A tyrosine on a surface loop, offering both an aromatic ring and a backbone open to hydrogen bonding, was the most distinctive residue of this site on the YdhG-like domain-containing protein from Actinotalea. The binder was a 112-residue nanobody (VHH). All the structures and binding effects described here were predicted by computer, and none was measured.

Target sequence: MATRKPPAHRPEEVDAYLAALPVGQRDALDALRRQIRDVAPAATERVAYGVPSFHHDGPLVSYGAFRNHVSLVSQSPALIRRLADRLTGLDVSGSTIRFAPESPLPPEVVELVVRERLAENAARREARETGRTRGTAD

Starting nanobody: EVQLVESGGGLVQAGGSLRLSCVASGITSDDYNLAWYRQPPGNERDWVATIFDFGIREADSVKGRFTVSRDNAKNTLYLQMNSLEPEDTATYYCWDFFDNIWGQGTLVTVSS

A model of the two together, with the target as the first chain:
């Protein structure tokens, strides 16, 4: 059984990742990072999976730079499909919304994705706890 | 329920190659992001590579030597490991981002 390690809050890793980017990508992701923090102030962050990542009741969202674009990774393809009518005109693939650094995502889209991911994670935590509770008096 | 099973580990000489597989079950979407991690003996788990639907990320220590790929028809993630070094000796795990589920691991031993 693989050892499970609780997520650590390591914002300095994210700072280093962003500092290494060209200024356009850095500024875009700096703004995205702040938007995510505003919606999920209790979430922890570090570099995980090769990209900056937020965690709250499990993996929340990730984001990062690739060659010619930046991405917000919802980590939930089901969520992206469910929200398709709210994402019209955006470059969506799987769990990911891709955008050019000079064309930031609408703030309401970032908020929507993060809030829905928080809700999915909370629902999964509740289901896990309920399914594992055995007739113990409260 | 998602389950991940790694295979393909073994003993190999330095400079050699191995191909690891991670078979996923219970995943209903080919769009899931998956990652490879490794745990060297007596050390913490280290990130190796991630396959996202938009691209691949690799740790600097394996860049140019390891390649990750996916066969969606078989729900299988692959790690092709070339130019293996003794420092690559570890138990290799795959990990599912969304469900936060790990496989049981497959041991790779690289002899000098």
């Amino acid at each position: 059984m693989a050892t499970r390690k609780p997520p650590a809050h390591r914002p300095e890793e994210v700072d280093a990742y962003l500092a290494a980017l060209p200024v356009g990508q850095r500024d875009a992701l700096d703004a995205l990072r702040r938007q995510i923090r505003d919606v999920a102030p209790a979430a922890t962050e570090r570099v995980a999976y090769g990209v900056p990542s937020f965690h709250h009741d499990g993996p929340l969202v990730s984001y990062g730079a690739f060659r010619n674009h930046v991405s917000l990774v919802s980590q939930s393809p089901a969520l992206i499909r469910r929200l398709a009518d709210r994402l019209t005109g955006l470059d969506v693939s799987g769990s990911t919304i891709r955008f050019a650094p000079e064309s930031p995502l609408p703030p309401e889209v970032v908020e929507l994705v993060v809030r829905e991911r928080l809700a999915e994670n909370a629902a999964r935590r509740e289901a896990r706890e309920t399914g594992r509770t055995r007739g113990t008096a409260d | 329920e998602v389950q991940l099973v790694e295979s393909g580990g073994g003993l190999v000489q330095a400079g050699g190659s191995l191909r690891l597989s991670c078979v996923a079950s219970g995943i209903t979407s080919d769009d899931y992001n998956l990652a490879w991690y490794r745990q060297p003996p007596g050390n913490e788990r280290d990130w190796v590579a991630t396959i996202f639907d938009f691209g691949i990320r690799e740790a600097d220590s394996v860049k140019g030597r390891f390649t990750v790929s996916r066969d969606n028809a078989k729900n299988t993630l692959y790690l092709q490991m070339n130019s293996l070094e003794p420092e690559d000796t570890a138990t290799y795990y795959c990990w599912d981002f969304f469900d936060n589920i790990w496989g049981q691991g497959t041991l790779v031993t690289v002899s000098s």

Residues are numbered sequentially along each chain, with no antibody numbering scheme. Besides that tyrosine, Tyr49, the target presented nonpolar strand residues (Val51, Phe66, Val73), polar loop residues (Gln75, Ser76, Ser95) and helical arginines (Arg81, Arg117, Arg124). The starting nanobody met them with all three CDRs and its framework Trp47. Each mutation was made in the running best and judged against it.

## Mutant 1: G55M

G55M was expected to be a weaker binder than the starting design. Gly55, in CDR2, had only grazed the target's Phe66. With methionine there, the model could not place the nanobody reliably, so no contacts were available to explain the result.

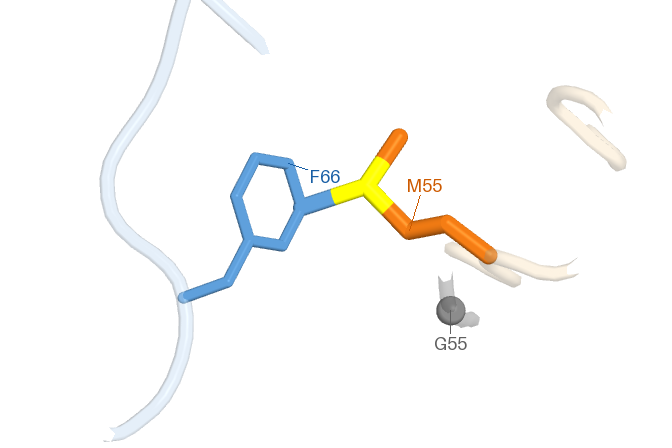
G55M beside the target's Phe66, with the old side chain in gray, the new one in orange and target residues in blue. Only one of the repeated predictions is pictured each time, with dashes for its possible hydrogen bonds; a bond that most other predictions lack is treated as absent in the text.

## Mutant 2: S29V

By the model, S29V was more likely to bind, and it became the running best. Ser29, in CDR1, had brushed the target's Pro77 and Arg81, whereas valine made no lasting contact. The nanobody's Asn100 also left the target's Pro59. These contacts did not explain the gain, though the branched side chain may have influenced the shape of CDR1.

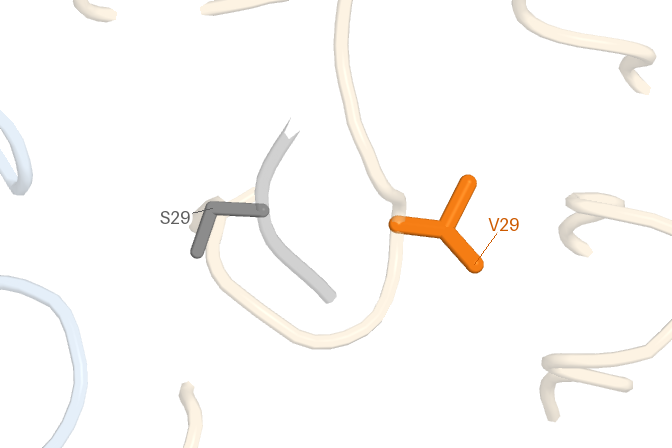
S29V, with the old binder laid onto the new pose and no target residue near enough to draw.

## Mutant 3: F52M

F52M was expected to be a much weaker binder. The ring of Phe52, in CDR2, had rested on the target's Val51 and Val73, but methionine kept only Val51. The nanobody's Arg57 also traded a backbone hydrogen bond with the target's Ala65 for one with Gly50. A flexible chain probably covered the valines less well than a flat ring.

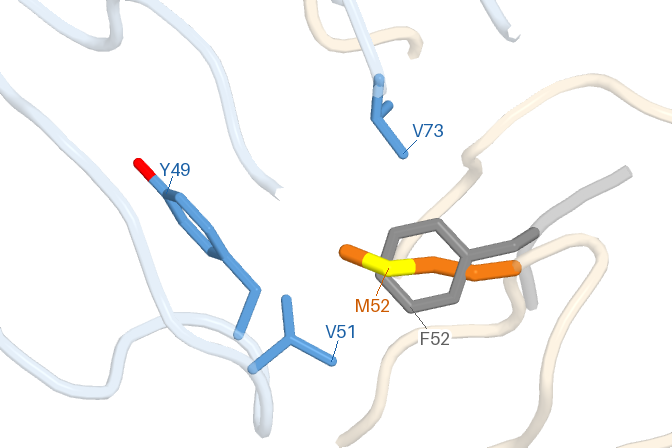
F52M with the target's Tyr49, Val51 and Val73.

## Mutant 4: N33F

The model made N33F far less likely to bind. Asn33, in CDR1, had hydrogen-bonded to the target's Ser95, which a phenylalanine side chain cannot do. No trustworthy pose emerged, so a poor fit of the bulky ring in this polar spot was only an inference.

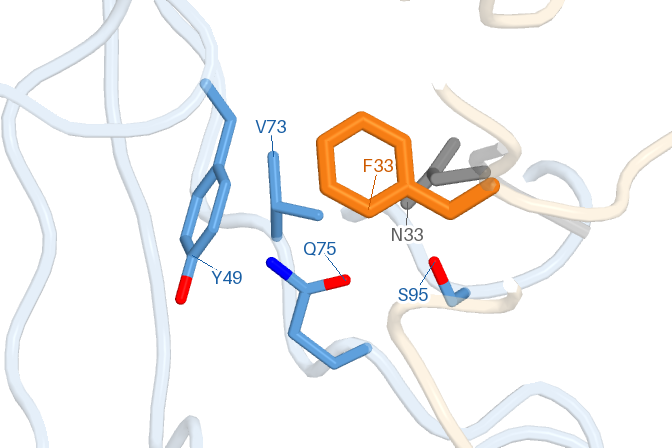
N33F laid onto the earlier design's pose, with the target's Tyr49, Val73, Gln75 and Ser95.

## Mutant 5: F52Y

F52Y was expected to bind about as well as the running best, which stayed in place. Tyrosine preserved the packing on the target's Val51 and Val73 and added a hydrogen bond to the Tyr49 backbone. Meanwhile, the nanobody's Thr50 stopped packing against Tyr49, and its Asp53 lost a hydrogen bond to the target's Thr96. The ring seemed to be what mattered, with the hydroxyl bringing no net benefit.

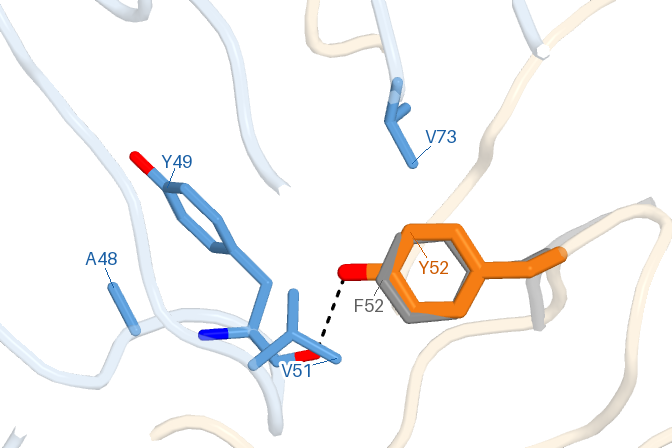
F52Y with the target's Ala48, Tyr49, Val51 and Val73.

## Mutant 6: Y32G

With Y32G, the nanobody was less likely to bind, by the model. Tyr32, in CDR1, had lain against the target's Pro77, a common pairing of aromatic and proline rings. Glycine gave that up and may also have loosened the loop. A new hydrogen bond from the nanobody's Asp53 to the target's Gly94 backbone apparently did not compensate.

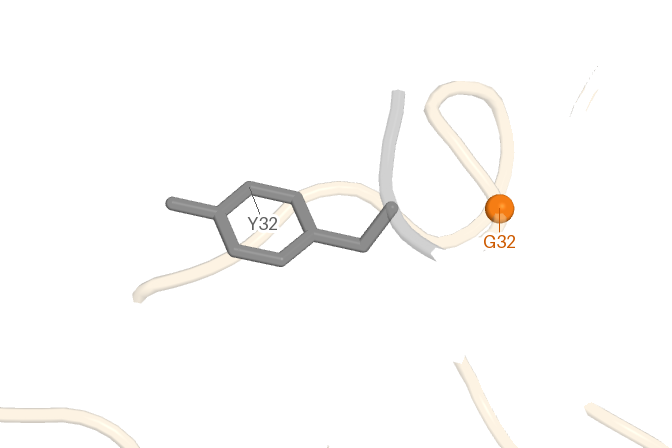
Y32G, with the old binder laid onto the new pose and no target residue close enough to appear.

## Mutant 7: F98N

F98N was expected to be a weaker binder. Phe98, in CDR3, had spread across the target's Gln75, Ser76, Arg117, Glu120 and Arg124, with its backbone hydrogen-bonded to Arg124. Asparagine reached only Gln75, packing against it and bonding to its backbone. The nanobody's Asp99 also lost its salt bridge to Arg124. Polar as this patch was, its long side chains probably offered good surfaces for a ring.

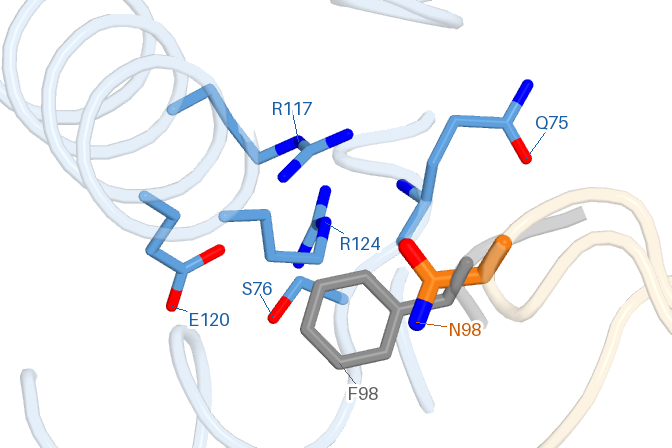
F98N with the target's Gln75, Ser76, Arg117, Glu120 and Arg124.

## Mutant 8: T50I

T50I left the nanobody less likely to bind, by the model. Thr50, in CDR2, had both packed against the target's Tyr49 and hydrogen-bonded to its backbone. Isoleucine retained only the packing, and the nanobody's Arg57 lost its bond to the target's Ala65 backbone. Extra nonpolar bulk seemed a poor exchange for threonine's hydroxyl.

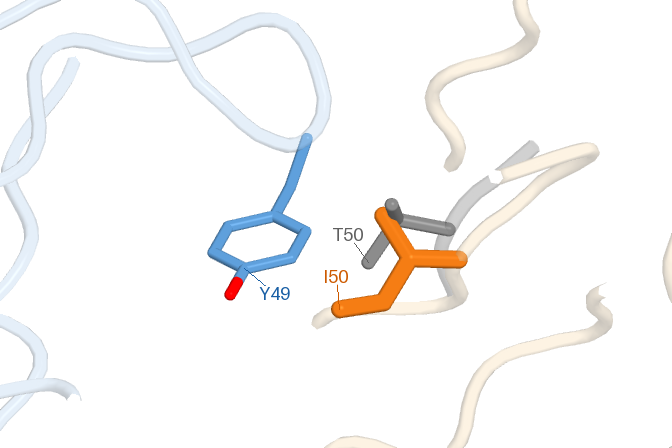
T50I against the target's Tyr49.

## Mutant 9: F52L

F52L was expected to be a far weaker binder. Where the nanobody's phenylalanine had covered the target's Val51 and Val73, leucine held no consistent contact. Together with the methionine and tyrosine mutants, this suggested that being hydrophobic was not enough, and that the position needed a ring's reach and flat face.

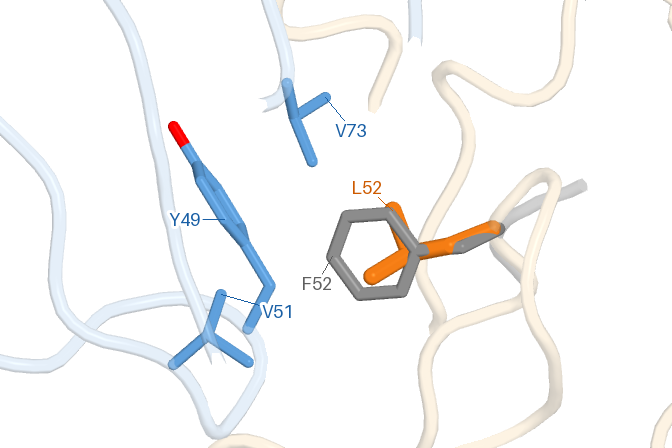
F52L with the target's Tyr49, Val51 and Val73.

## Mutant 10: F98E

The model rated F98E less likely to bind. Glutamate might have looked like a partner for the target's Arg117 and Arg124, but of phenylalanine's broad footprint it kept only Gln75. The salt bridge from the nanobody's Asp99 to Arg124 disappeared again. As with asparagine, losing the ring seemed to detach this part of CDR3 from the arginines.

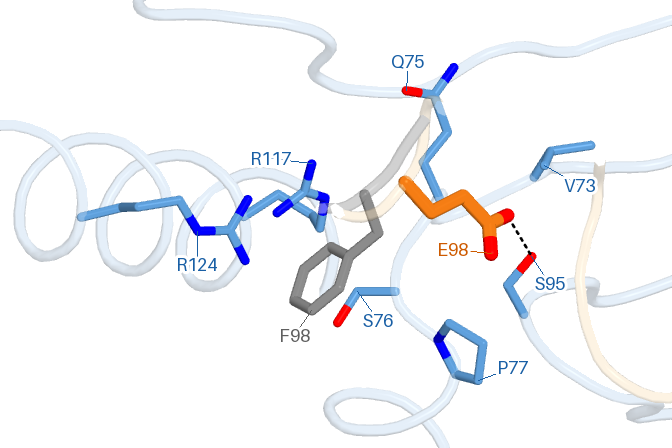
F98E with the target's Val73, Gln75, Ser76, Pro77, Ser95, Arg117 and Arg124.

## Mutant 11: G55V

G55V was expected to be a weaker binder. Valine packed against the target's Phe66, which glycine had hardly reached, but the nanobody's neighbouring Phe54 came away from Phe66, Ser71 and Val73. The new contact may have come at the expense of a better-placed ring.

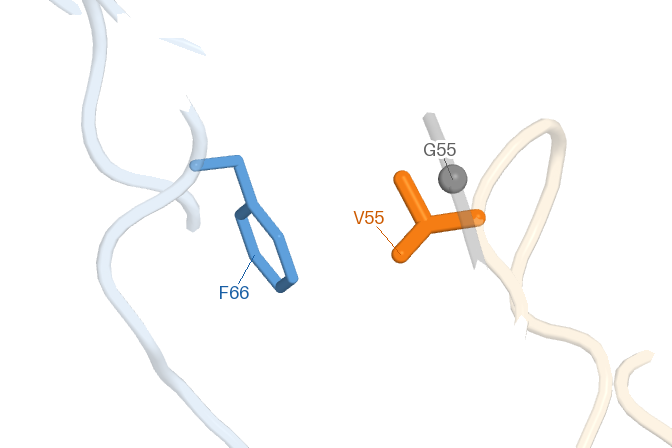
G55V next to the target's Phe66.

## Mutant 12: N33G

By the model, N33G was much less likely to bind. Glycine lost asparagine's hydrogen bond to the target's Ser95 and made no stable contact of its own. The nanobody's Phe98 picked up Ser95 while leaving Ser76 and Arg124, and its Asp99 lost the salt bridge to Arg124. Since both adding a ring and removing the side chain had hurt badly, position 33 appeared to need a compact polar group.

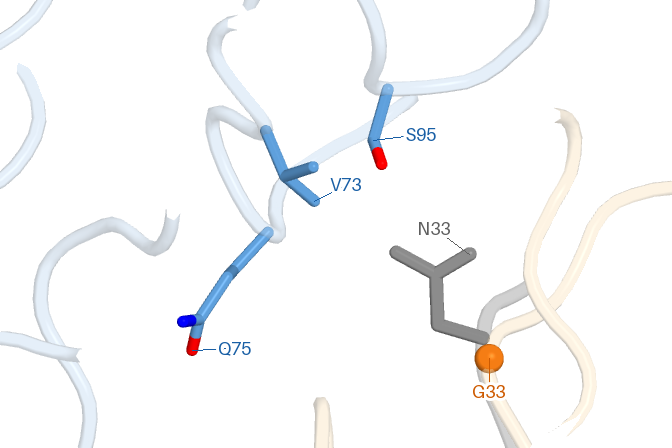
N33G with the target's Val73, Gln75 and Ser95.

## Mutant 13: Y32D

Y32D was expected to be a weaker binder. Aspartate only skimmed the target's Pro77, where tyrosine had packed, although the nanobody's Asn100 regained contact with the target's Pro59. Like glycine, this short side chain probably offered the proline too little surface.

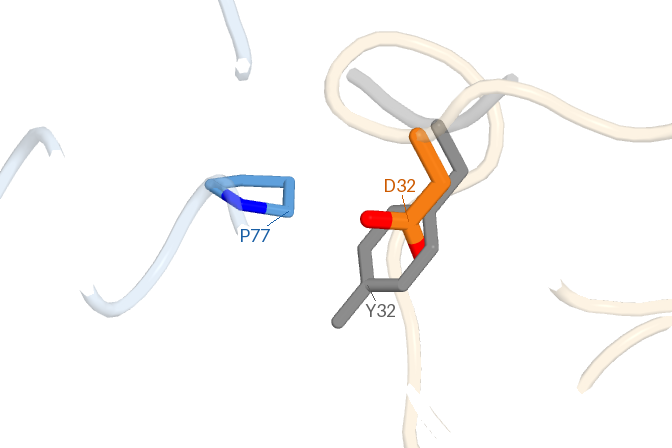
Y32D beside the target's Pro77.

## Mutant 14: N33D

N33D was expected to be a much stronger binder, and it joined S29V in the running best. Aspartate kept the hydrogen bond to the target's Ser95, while the nanobody's Asp53 lost its bond to the target's Thr96. The contacts did not account for so large a gain. A carboxylate of nearly the same shape as the amide may have accepted the serine's hydrogen bond more strongly, or suited the arginine-rich target.

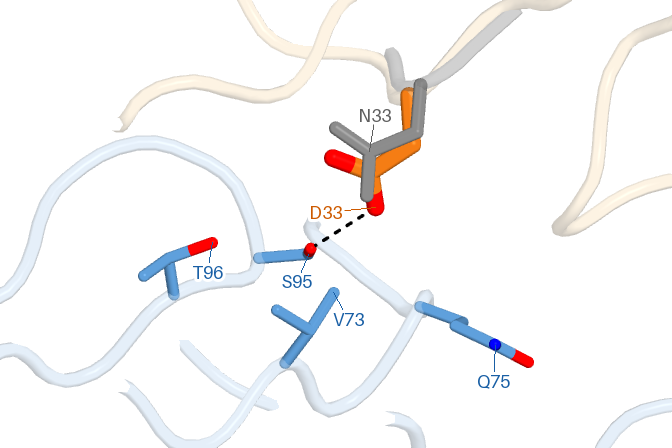
N33D with the target's Val73, Gln75, Ser95 and Thr96.

## Mutant 15: F52M

Retried alongside Asp33, F52M was far less likely to bind, by the model. Methionine made only glancing contact with the target's Tyr49, Val51 and Val73, in place of phenylalanine's packing on the valines. The apparent need for a ring had survived the change in CDR1.

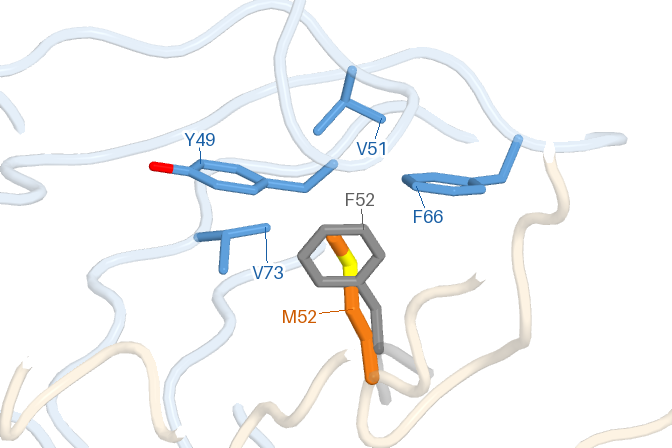
F52M with the target's Tyr49, Val51, Phe66 and Val73.

## Mutant 16: G55M

Retried alongside Val29 and Asp33, G55M was about as likely to bind as the running best, by the model, and was not kept. Unlike glycine, methionine packed against the target's Val51 and Phe66. The nanobody's Phe52 gained Tyr49, and its Phe54 exchanged the target's Ser71 for Arg98. However, its Asp53 stopped packing on the target's Ser93, and its Asp31 lost a salt bridge to the target's Arg81. Tolerance for bulk here seemed to depend on the rest of the design.

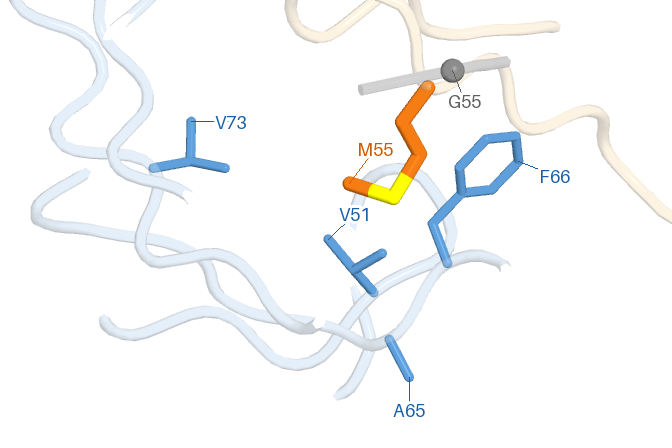
G55M with the target's Val51, Ala65, Phe66 and Val73.

## Mutant 17: F97I

F97I was expected to be a stronger binder and became the running best. Phe97, in CDR3, had packed against the target's Tyr49 and Gln75. Isoleucine kept Tyr49 and exchanged Gln75 for Pro59. The smaller, branched side chain may have fitted better against this more nonpolar pair.

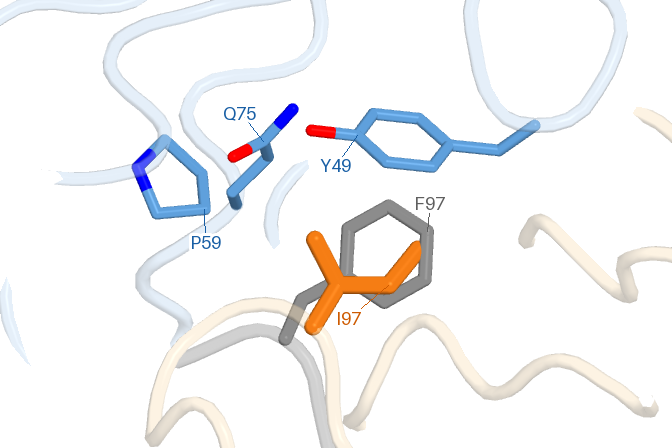
F97I with the target's Tyr49, Pro59 and Gln75.

## Mutant 18: D31G

D31G was expected to be neither a stronger nor a weaker binder, so Asp31 stayed. In CDR1, the aspartate had packed against the target's Pro77 and formed a salt bridge with Arg81. Glycine merely brushed Pro77, Gly94 and Ser95. The salt bridge apparently added little, as often happens when water competes for both charges.

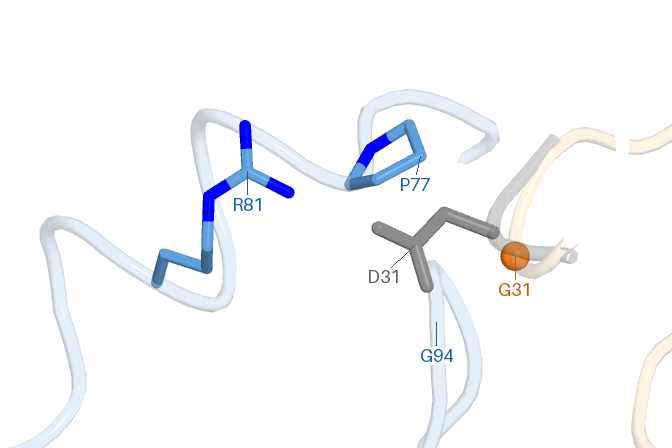
D31G with the target's Pro77, Arg81 and Gly94.

## The overall best

The best design carried S29V, N33D and F97I. It had a confidently modelled interface and was expected to be a much stronger binder than the starting nanobody.

Final sequence: EVQLVESGGGLVQAGGSLRLSCVASGITVDDYDLAWYRQPPGNERDWVATIFDFGIREADSVKGRFTVSRDNAKNTLYLQMNSLEPEDTATYYCWDIFDNIWGQGTLVTVSS

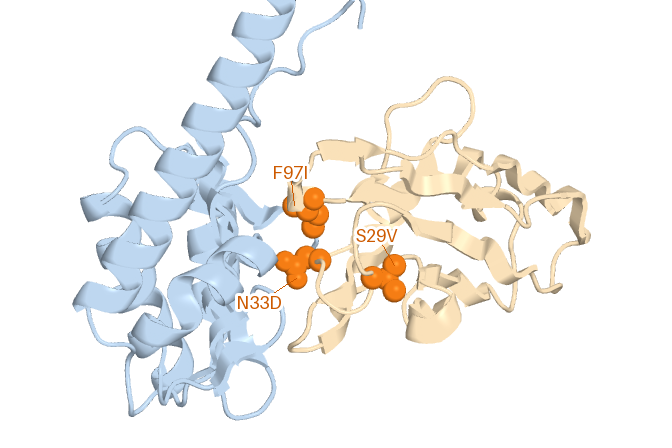
The whole final complex, with the target in pale blue, the binder in pale orange and side chains that differ from the start as orange spheres.

## What this target wanted

The predictions favored aromatic rings at three nanobody positions: phenylalanine or tyrosine at 52 over the target's Val51 and Val73, Tyr32 against Pro77, and Phe98 across Gln75, Ser76, Arg117 and Arg124. They also favored compact hydrogen-bonding side chains, above all Asp33 facing the target's Ser95, along with Thr50 at the Tyr49 backbone.

Isoleucine was preferred to phenylalanine at 97, beside the target's Tyr49 and Pro59, and Val29 helped without a steady contact. The nanobody's Trp47 and Trp95 packed on Tyr49, while its Asp53, Phe54 and Arg57 also lined the interface, but none was mutated, so their importance remained untested.

The predictions argued against methionine or leucine at 52, glycine or phenylalanine at 33, isoleucine at 50, and small or acidic replacements for the rings at 32 and 98. Bulk at 55 was neutral at best. Salt bridges looked secondary, since Asp31 could be replaced at no clear cost and the final design no longer showed the bridge from its Asp99 to the target's Arg124.